# Designing a minibinder for a pyridoxamine 5'-phosphate oxidase N-terminal domain-containing protein

The Actinomycetes target: MPPETTGPRPGEKDIEDLAKARMTTADQAELFEAQTECVLSFNQDGLPTAVVMSYQVDEQGHFWCATVEGRRQVRGVDSDPRVALVVSSTGSGLTGRRMVAVRGTATVHRDREVVMDCVRRLAPRLAPEDPDAFVRLLDSPQRVVIEVVPTRVTASHDSTRLAGDGRGGRG

The starting binder: GDEEDEEFIKAAKEFAKSKFEKAMKTGKIEDLDFEFPFDEEFENLFSPEELAIFKKIMMEYYPIYYAEYLREKRRR

The two are predicted to dock like this:
């Protein structure tokens, strides 16, 4: 009888079909809703720079991040609106390792009504125990918001769609 | 100015109170795990001056609410 050991060599299954881990629009929305922080990457004086920001996503799929006038993300976006934004599942309570990366165009909004609308939308996410107190905490002229309009989803991944939660076989 | 600082101080005290009241209701010490400085995404919401004021207020309130938490725990 021939040996039964003609299976793949160690390592051949490590190149899984990563297309299976791509996230649908609904999968992405679940991640965005569960998470409250993102990494925003922007250009500062010709160099890529990144900060961690609180965010929420509106009905059009635009990301809104509150911050303060004069911060480097504000100056960077004012100077060059091209940005990248990453949301990952770390710390969100979701299972698996999930992420979405987008490329987009950012605008700083300074209109008080626009800013405070964003703050009111952030409040139940960041301070569910007392959203009104959160709104009052951020109600000052220095608050500004960055709107990111996504132009392309450049990567998405949900490890739960892969065998062994994407941890692969031993060999 | 000083008037803006007073409004922020009032709001910061209200916010701190709500955080500590939640911890008291749950009875869990880990809900008092209120780190300073805050995580970067939270700190990016505030100016350096606002952060300094907020941290001072949170540090002032923490021992008061922690003592109350311990007293409430002993009643059981």
């Amino acid at each position: 009888m021939p040996p039964e050991t003609t299976g793949p060599r160690p390592g051949e299954k490590d190149i899984e079909d990563l297309a299976k881990a791509r996230m649908t629009t609904a999968d992405q929305a679940e991640l965005f809703e569960a998470q409250t922080e993102c990494v925003l990457s922007f250009n500062q004086d010709g160099l890529p720079t990144a900060v961690v920001m609180s965010y929420q996503v509106d009905e059009q799929g635009h990301f809104w991040c509150a911050t303060v006038e004069g911060r480097r993300q504000v100056r960077g976006v004012d100077s060059d609106p091209r940005v990248a934004l990453v949301v990952s599942s770390t710390g969100s309570g979701l299972t698996g390792r999930r992420m979405v990366a987008v490329r987009g165009t950012a605008t700083v909004h300074r209109d008080r009504e626009v800013v405070m609308d964003c703050v009111r939308r952030l409040a139940p996410r960041l301070a569910p125990e007392d959203p009104d107190a959160f709104v009052r905490l951020l109600d000052s002229p220095q608050r500004v918001v960055i709107e990111v309009v996504p132009t392309r989803v450049t990567a998405s991944h949900d490890s739960t769609r892969l065998a062994g939660d994407g941890r692969g076989g031993r060999g | 100015g000083d008037e803006e600082d007073e409004e922020f101080i009032k709001a910061a005290k209200e916010f701190a109170k709500s955080k500590f009241e939640k911890a008291m209701k749950t009875g869990k010490i880990e809900d008092l795990d209120f780190e300073f400085p805050f995580d970067e995404e939270f700190e990016n919401l505030f100016s350096p001056e606002e952060l300094a004021i907020f941290k001072k207020i949170m540090m002032e309130y923490y021992p008061i609410y922690y003592a109350e938490y311990l007293r409430e725990k002993r009643r059981r």

All structures and outcomes here are computed predictions rather than measurements.

## The edge of the first helix

Suppose the starting binder acquires lysine in place of Glu7, a first-helix residue with no steady target contact: which way would binding move? Upward, the prediction says. Lys7 rests against the target's Asp139, forming a salt bridge and a hydrogen bond to its backbone. Opposite charges probably explain the gain, and this design becomes the current lead.

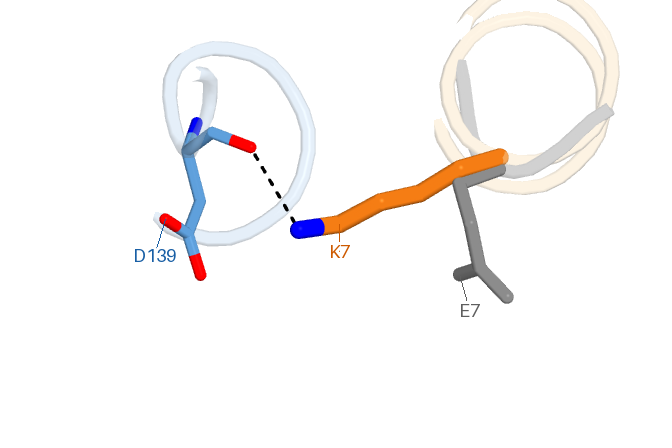
Lysine in place of binder Glu7 beside Asp139, with the old side chain gray, the new one orange and target residues blue. These views use one predicted model apiece and draw its polar contacts as dashes; only those that persist from model to model count as bonds in the text.

## The second helix and its adjoining loop

The binder's Glu41 touches the target's Glu37, Val52 and Met53, while its Leu45 touches Ala66 and Phe134. Are alanine in place of Glu41 and methionine in place of Leu45 together enhancing, neutral or detrimental? Enhancing, as modelled. Ala41 keeps its neighbours and adds a backbone hydrogen bond to the target's Ser54, and Met45 reaches further, to Ser54 and Leu126. Less repulsion from Glu37 and fuller packing may each help, though neither is tested alone. Both changes enter the current lead.

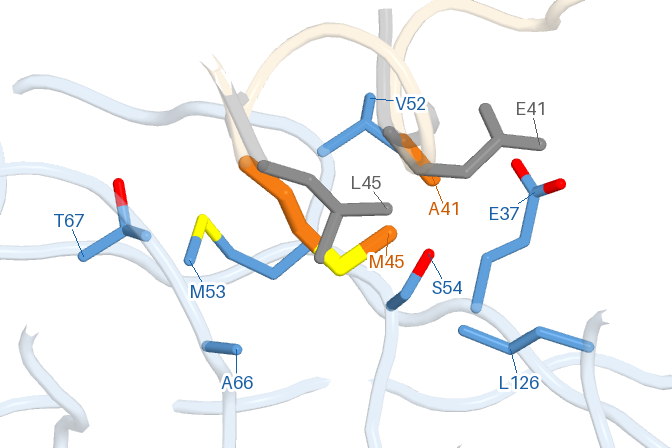
Alanine and methionine in place of binder Glu41 and Leu45, with target Glu37, Val52, Met53, Ser54, Ala66 and Leu126.

With glutamine in place of Ser47, a loop residue resting on the target's Val68, does the binder gain or lose affinity? Neither, by prediction. Gln47 adds hydrogen bonds to the target's Gln142 and Glu69 backbone, perhaps merely replacing bonds to water. The current lead keeps serine.

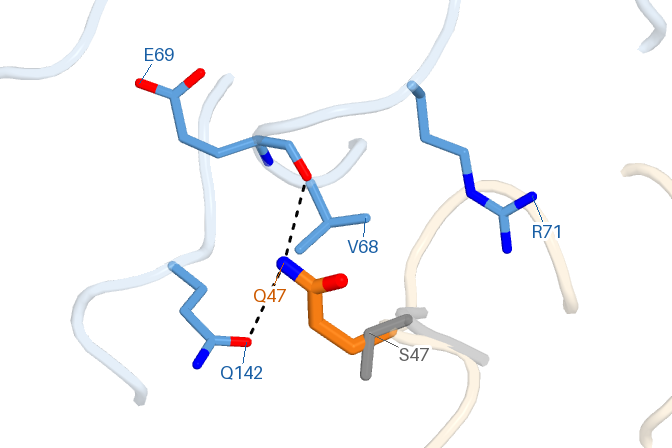
Glutamine in place of binder Ser47, with target Val68, Glu69, Arg71 and Gln142.

Would serine in place of Ala41, which sits against the target's Glu37, Val52 and Met53, bind better or worse than the current lead? About the same, in the model. Ser41 keeps those contacts and hydrogen-bonds to Glu37, suggesting that either small side chain fits. Alanine stays.

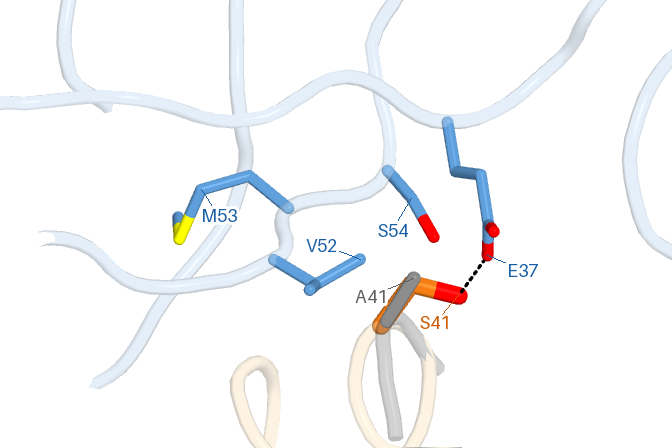
Serine in place of binder Ala41, with target Glu37, Val52, Met53 and Ser54.

What happens with leucine in place of that same Ala41, plus serine in place of Phe46, a loop residue lying on the target's Leu137 and Leu138? Predicted binding goes down, and the pair is dropped. Leu41 leaves the target's Glu37 to Ser54 patch for Leu126, while Ser46 loses both leucines. Crowding at 41, lost hydrophobic packing at 46, or both could be responsible.

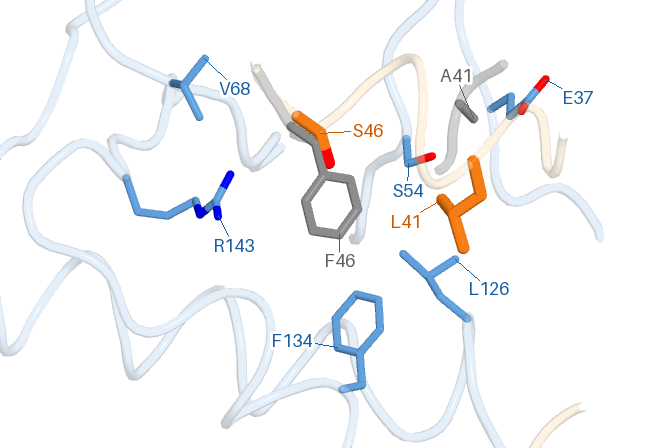
Leucine and serine in place of binder Ala41 and Phe46, with the old binder laid onto the new pose, near target Glu37, Ser54, Leu126 and Phe134.

## Flanking positions and the hydrophobic patch

The binder's Lys22 leans on the target's Glu129, and its Glu40 grazes Val52. Do serine in place of Lys22 and proline in place of Glu40 make a weaker binder? No, a stronger one is predicted, and it becomes the current lead. Both positions keep their contacts, while the binder's Ser18 gains a hydrogen bond to the target's Asp130. The contacts offer little explanation, and neither change can be credited alone.

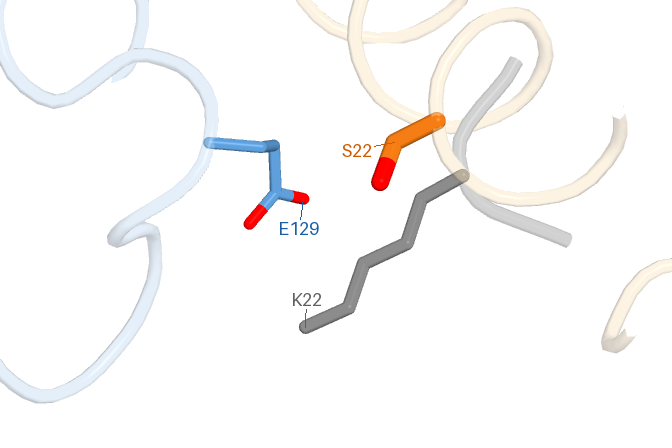
Serine in place of binder Lys22, beside target Glu129.

If the current lead acquires methionine in place of Phe42, a second-helix residue that only brushes the target's Ser54, where does binding go? Probably nowhere. Met42 settles against the target's Phe134, but this may simply offset the loss of the aromatic ring. Phenylalanine stays.

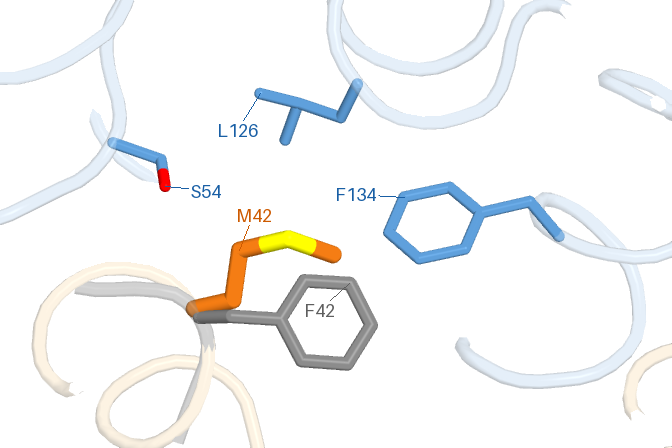
Methionine in place of binder Phe42, with target Ser54, Leu126 and Phe134.

How would you classify methionine in place of Phe42 combined with isoleucine in place of Met59, a third-helix residue with no steady target contact? As neutral for predicted affinity. Met42 again meets the target's Phe134, and the binder's Phe15 picks up Glu129. Ile59 stays off the interface, which likely explains its lack of effect. Neither change is kept.

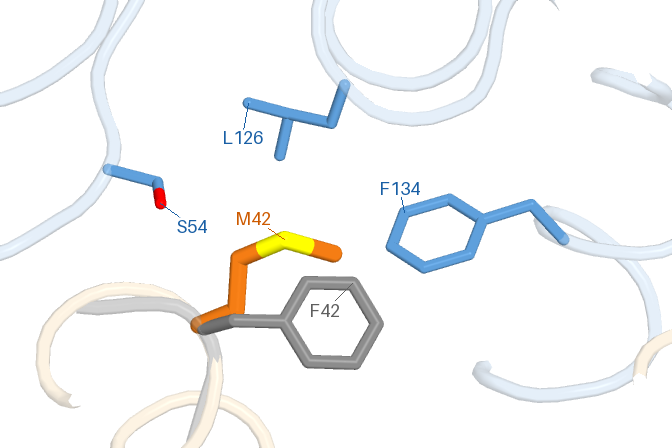
Methionine in place of binder Phe42, near target Ser54, Leu126 and Phe134.

Does leucine in place of Phe46, which covers the target's Leu137 and Leu138, gain or lose affinity? Neither, as computed. Leu46 loses that packing but retains the backbone hydrogen bond to the target's Arg71. The binder's Phe42 now touches Leu137, possibly compensating. The current lead keeps Phe46.

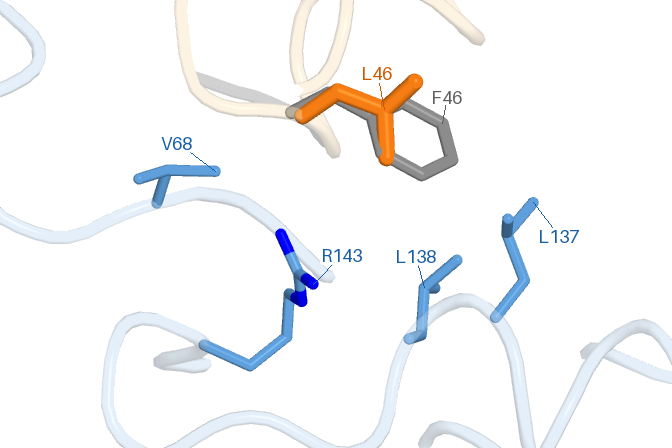
Leucine in place of binder Phe46, with target Val68, Leu137, Leu138 and Arg143.

Would methionine in place of Phe42 bind better or worse alongside alanine in place of Arg74, another third-helix residue away from the target? About the same as the current lead, by prediction. Met42 reaches the target's Phe134 as before, and Ala74 makes no lasting contact, so that positive charge seems dispensable. This step is set aside.

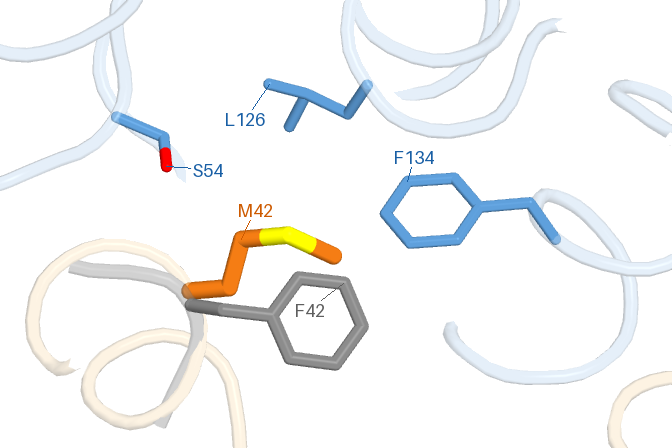
Methionine in place of binder Phe42, beside target Ser54, Leu126 and Phe134.

The binder's loop residue Asp39 lies near the target's like-charged Glu37. What happens with proline in place of Asp39, together with methionine in place of Phe42? Binding likely stays put. The charge pairing disappears and Met42 touches the target's Leu126 and Phe134, while the binder's Ser22 slips off Glu129. Any repulsion from Asp39 was presumably mild, and neither change is adopted.

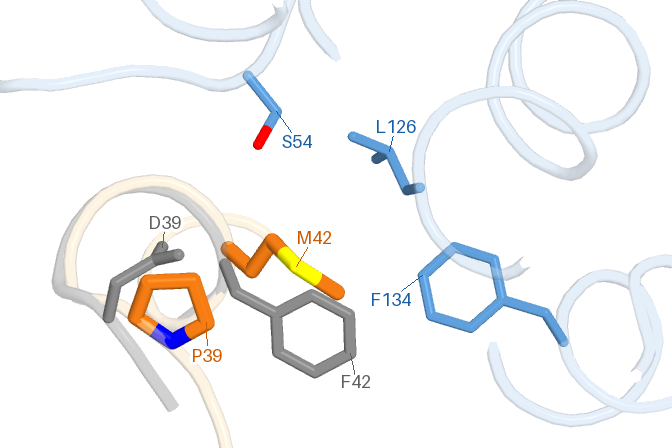
Proline and methionine in place of binder Asp39 and Phe42, with target Ser54, Leu126 and Phe134.

## Contacts around the rim

In the third helix, the binder's Glu50 hydrogen-bonds to the target's Gln142 and forms a salt bridge with Arg143. Does glutamine in place of Glu50 weaken binding? No, predicted binding is unchanged. Gln50 only skims the target's Val68, Ser140 and Arg143, but the binder's Asn44 gains hydrogen bonds to Arg71 and Gln73, which may balance the loss. Glutamate stays.

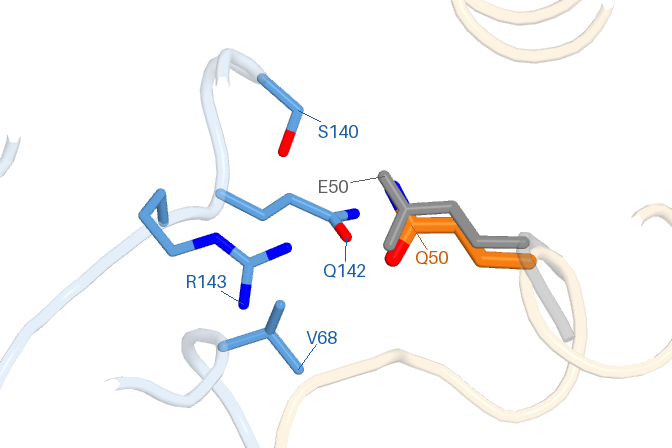
Glutamine in place of binder Glu50, with target Val68, Ser140, Gln142 and Arg143.

Given glycine in place of Pro40, which starts the second helix and grazes the target's Val52, which way would binding move? It most likely stays flat. Gly40 touches just as lightly, while the binder's Phe38, Asp39 and Asn44 gain contacts with the target's Arg71. Proline's rigidity therefore seems unnecessary, though the current lead retains it.

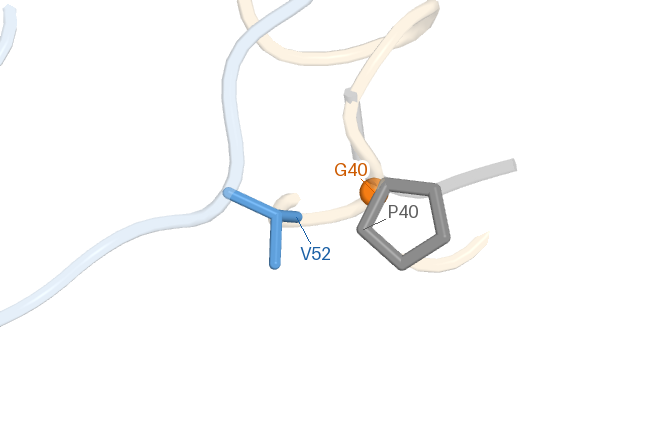
Glycine in place of binder Pro40, beside target Val52.

## Where the first helix and the loop meet the target

The binder's Asp2 has no steady partner, while Phe46 rests on the target's Leu137 and Leu138. Are serine in place of Asp2 and leucine in place of Phe46 enhancing, neutral or detrimental? Neutral, in the model. Ser2 stays clear of the target, and Phe42 again meets Leu137 as Leu46 lets go, consistent with the earlier compensation. Neither is carried forward.

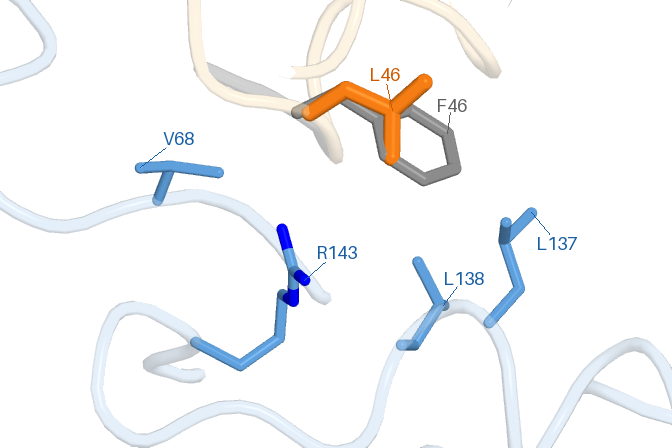
Leucine in place of binder Phe46, near target Val68, Leu137, Leu138 and Arg143.

The binder's Phe15, in the first helix, nestles among the target's Ala127, Ala133, Phe134 and Leu137. With threonine in place of Phe15 and aspartate in place of Phe46, its neighbour on Leu137, is affinity gained or lost? Predicted affinity falls sharply, and the pair is rejected. The model cannot place this binder reliably, so no new contacts can be described. Removing both rings and bringing a charge to a hydrophobic patch plausibly undoes the interface, but the blame cannot be divided.

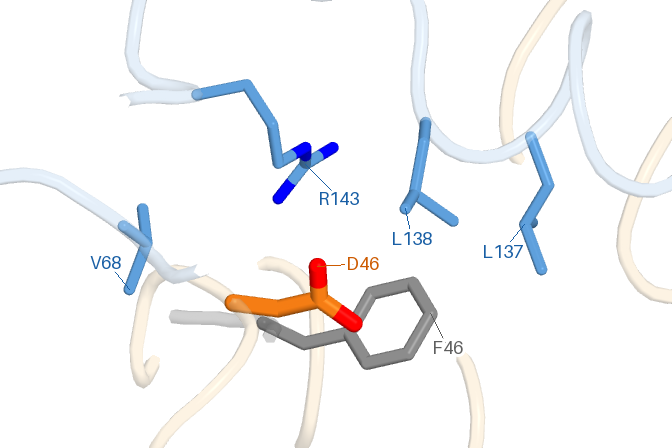
Aspartate in place of binder Phe46, with the variant laid onto the earlier design's pose, near target Val68, Leu137, Leu138 and Arg143.

The binder's Glu4 touches the target's Pro141, and its Lys19 forms a salt bridge with Glu129. Would aspartate in place of Glu4 and glutamine in place of Lys19 bind better or worse? About the same, as predicted. Asp4 loses its contact, Gln19 only brushes Glu129, and the binder's Ser18 loses its hydrogen bond to Asp130. These peripheral interactions apparently contribute little, and the current lead stands.

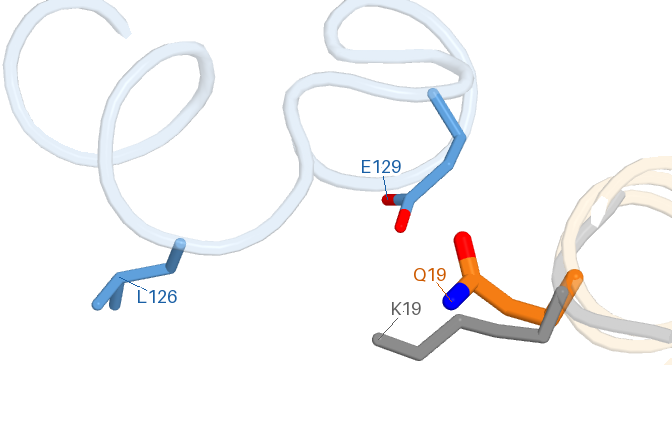
Glutamine in place of binder Lys19, with target Leu126 and Glu129.

## What this target wants

The best design carries Lys7, Ser22, Pro40, Ala41 and Met45. It has a confidently modelled interface and is predicted to bind far better than the start.

Its sequence: GDEEDEKFIKAAKEFAKSKFESAMKTGKIEDLDFEFPFDPAFENMFSPEELAIFKKIMMEYYPIYYAEYLREKRRR

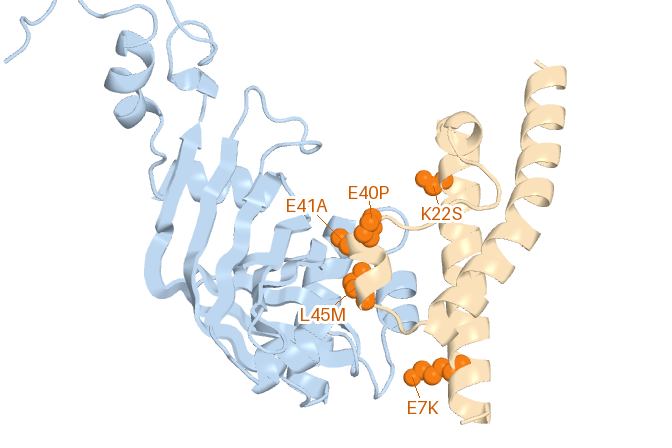
The final complex, with the target pale blue, the binder pale orange and side chains that differ from the start as orange spheres.

The predictions favor hydrophobic cover over the target's Leu126, Phe134, Leu137 and Leu138. The binder supplies it through Phe15, Met45 and Phe46, supported by the untested Phe8, Ala11 and Phe54. Leucine is tolerated at binder position 46, and methionine at 42.

They also favor a positive side chain at binder position 7, facing the target's Asp139, and a small, uncharged one at 41, beside Glu37. Ser22 and Pro40 help as a pair, with glycine equally acceptable at 40. The salt bridges from binder positions 19 and 50 appear dispensable, and extra hydrogen bonds at 41 or 47 bring no predicted gain.

The combinations to avoid are a bulky residue at binder position 41 with a small polar one at 46 and, above all, polar or charged replacements for Phe15 and Phe46 together.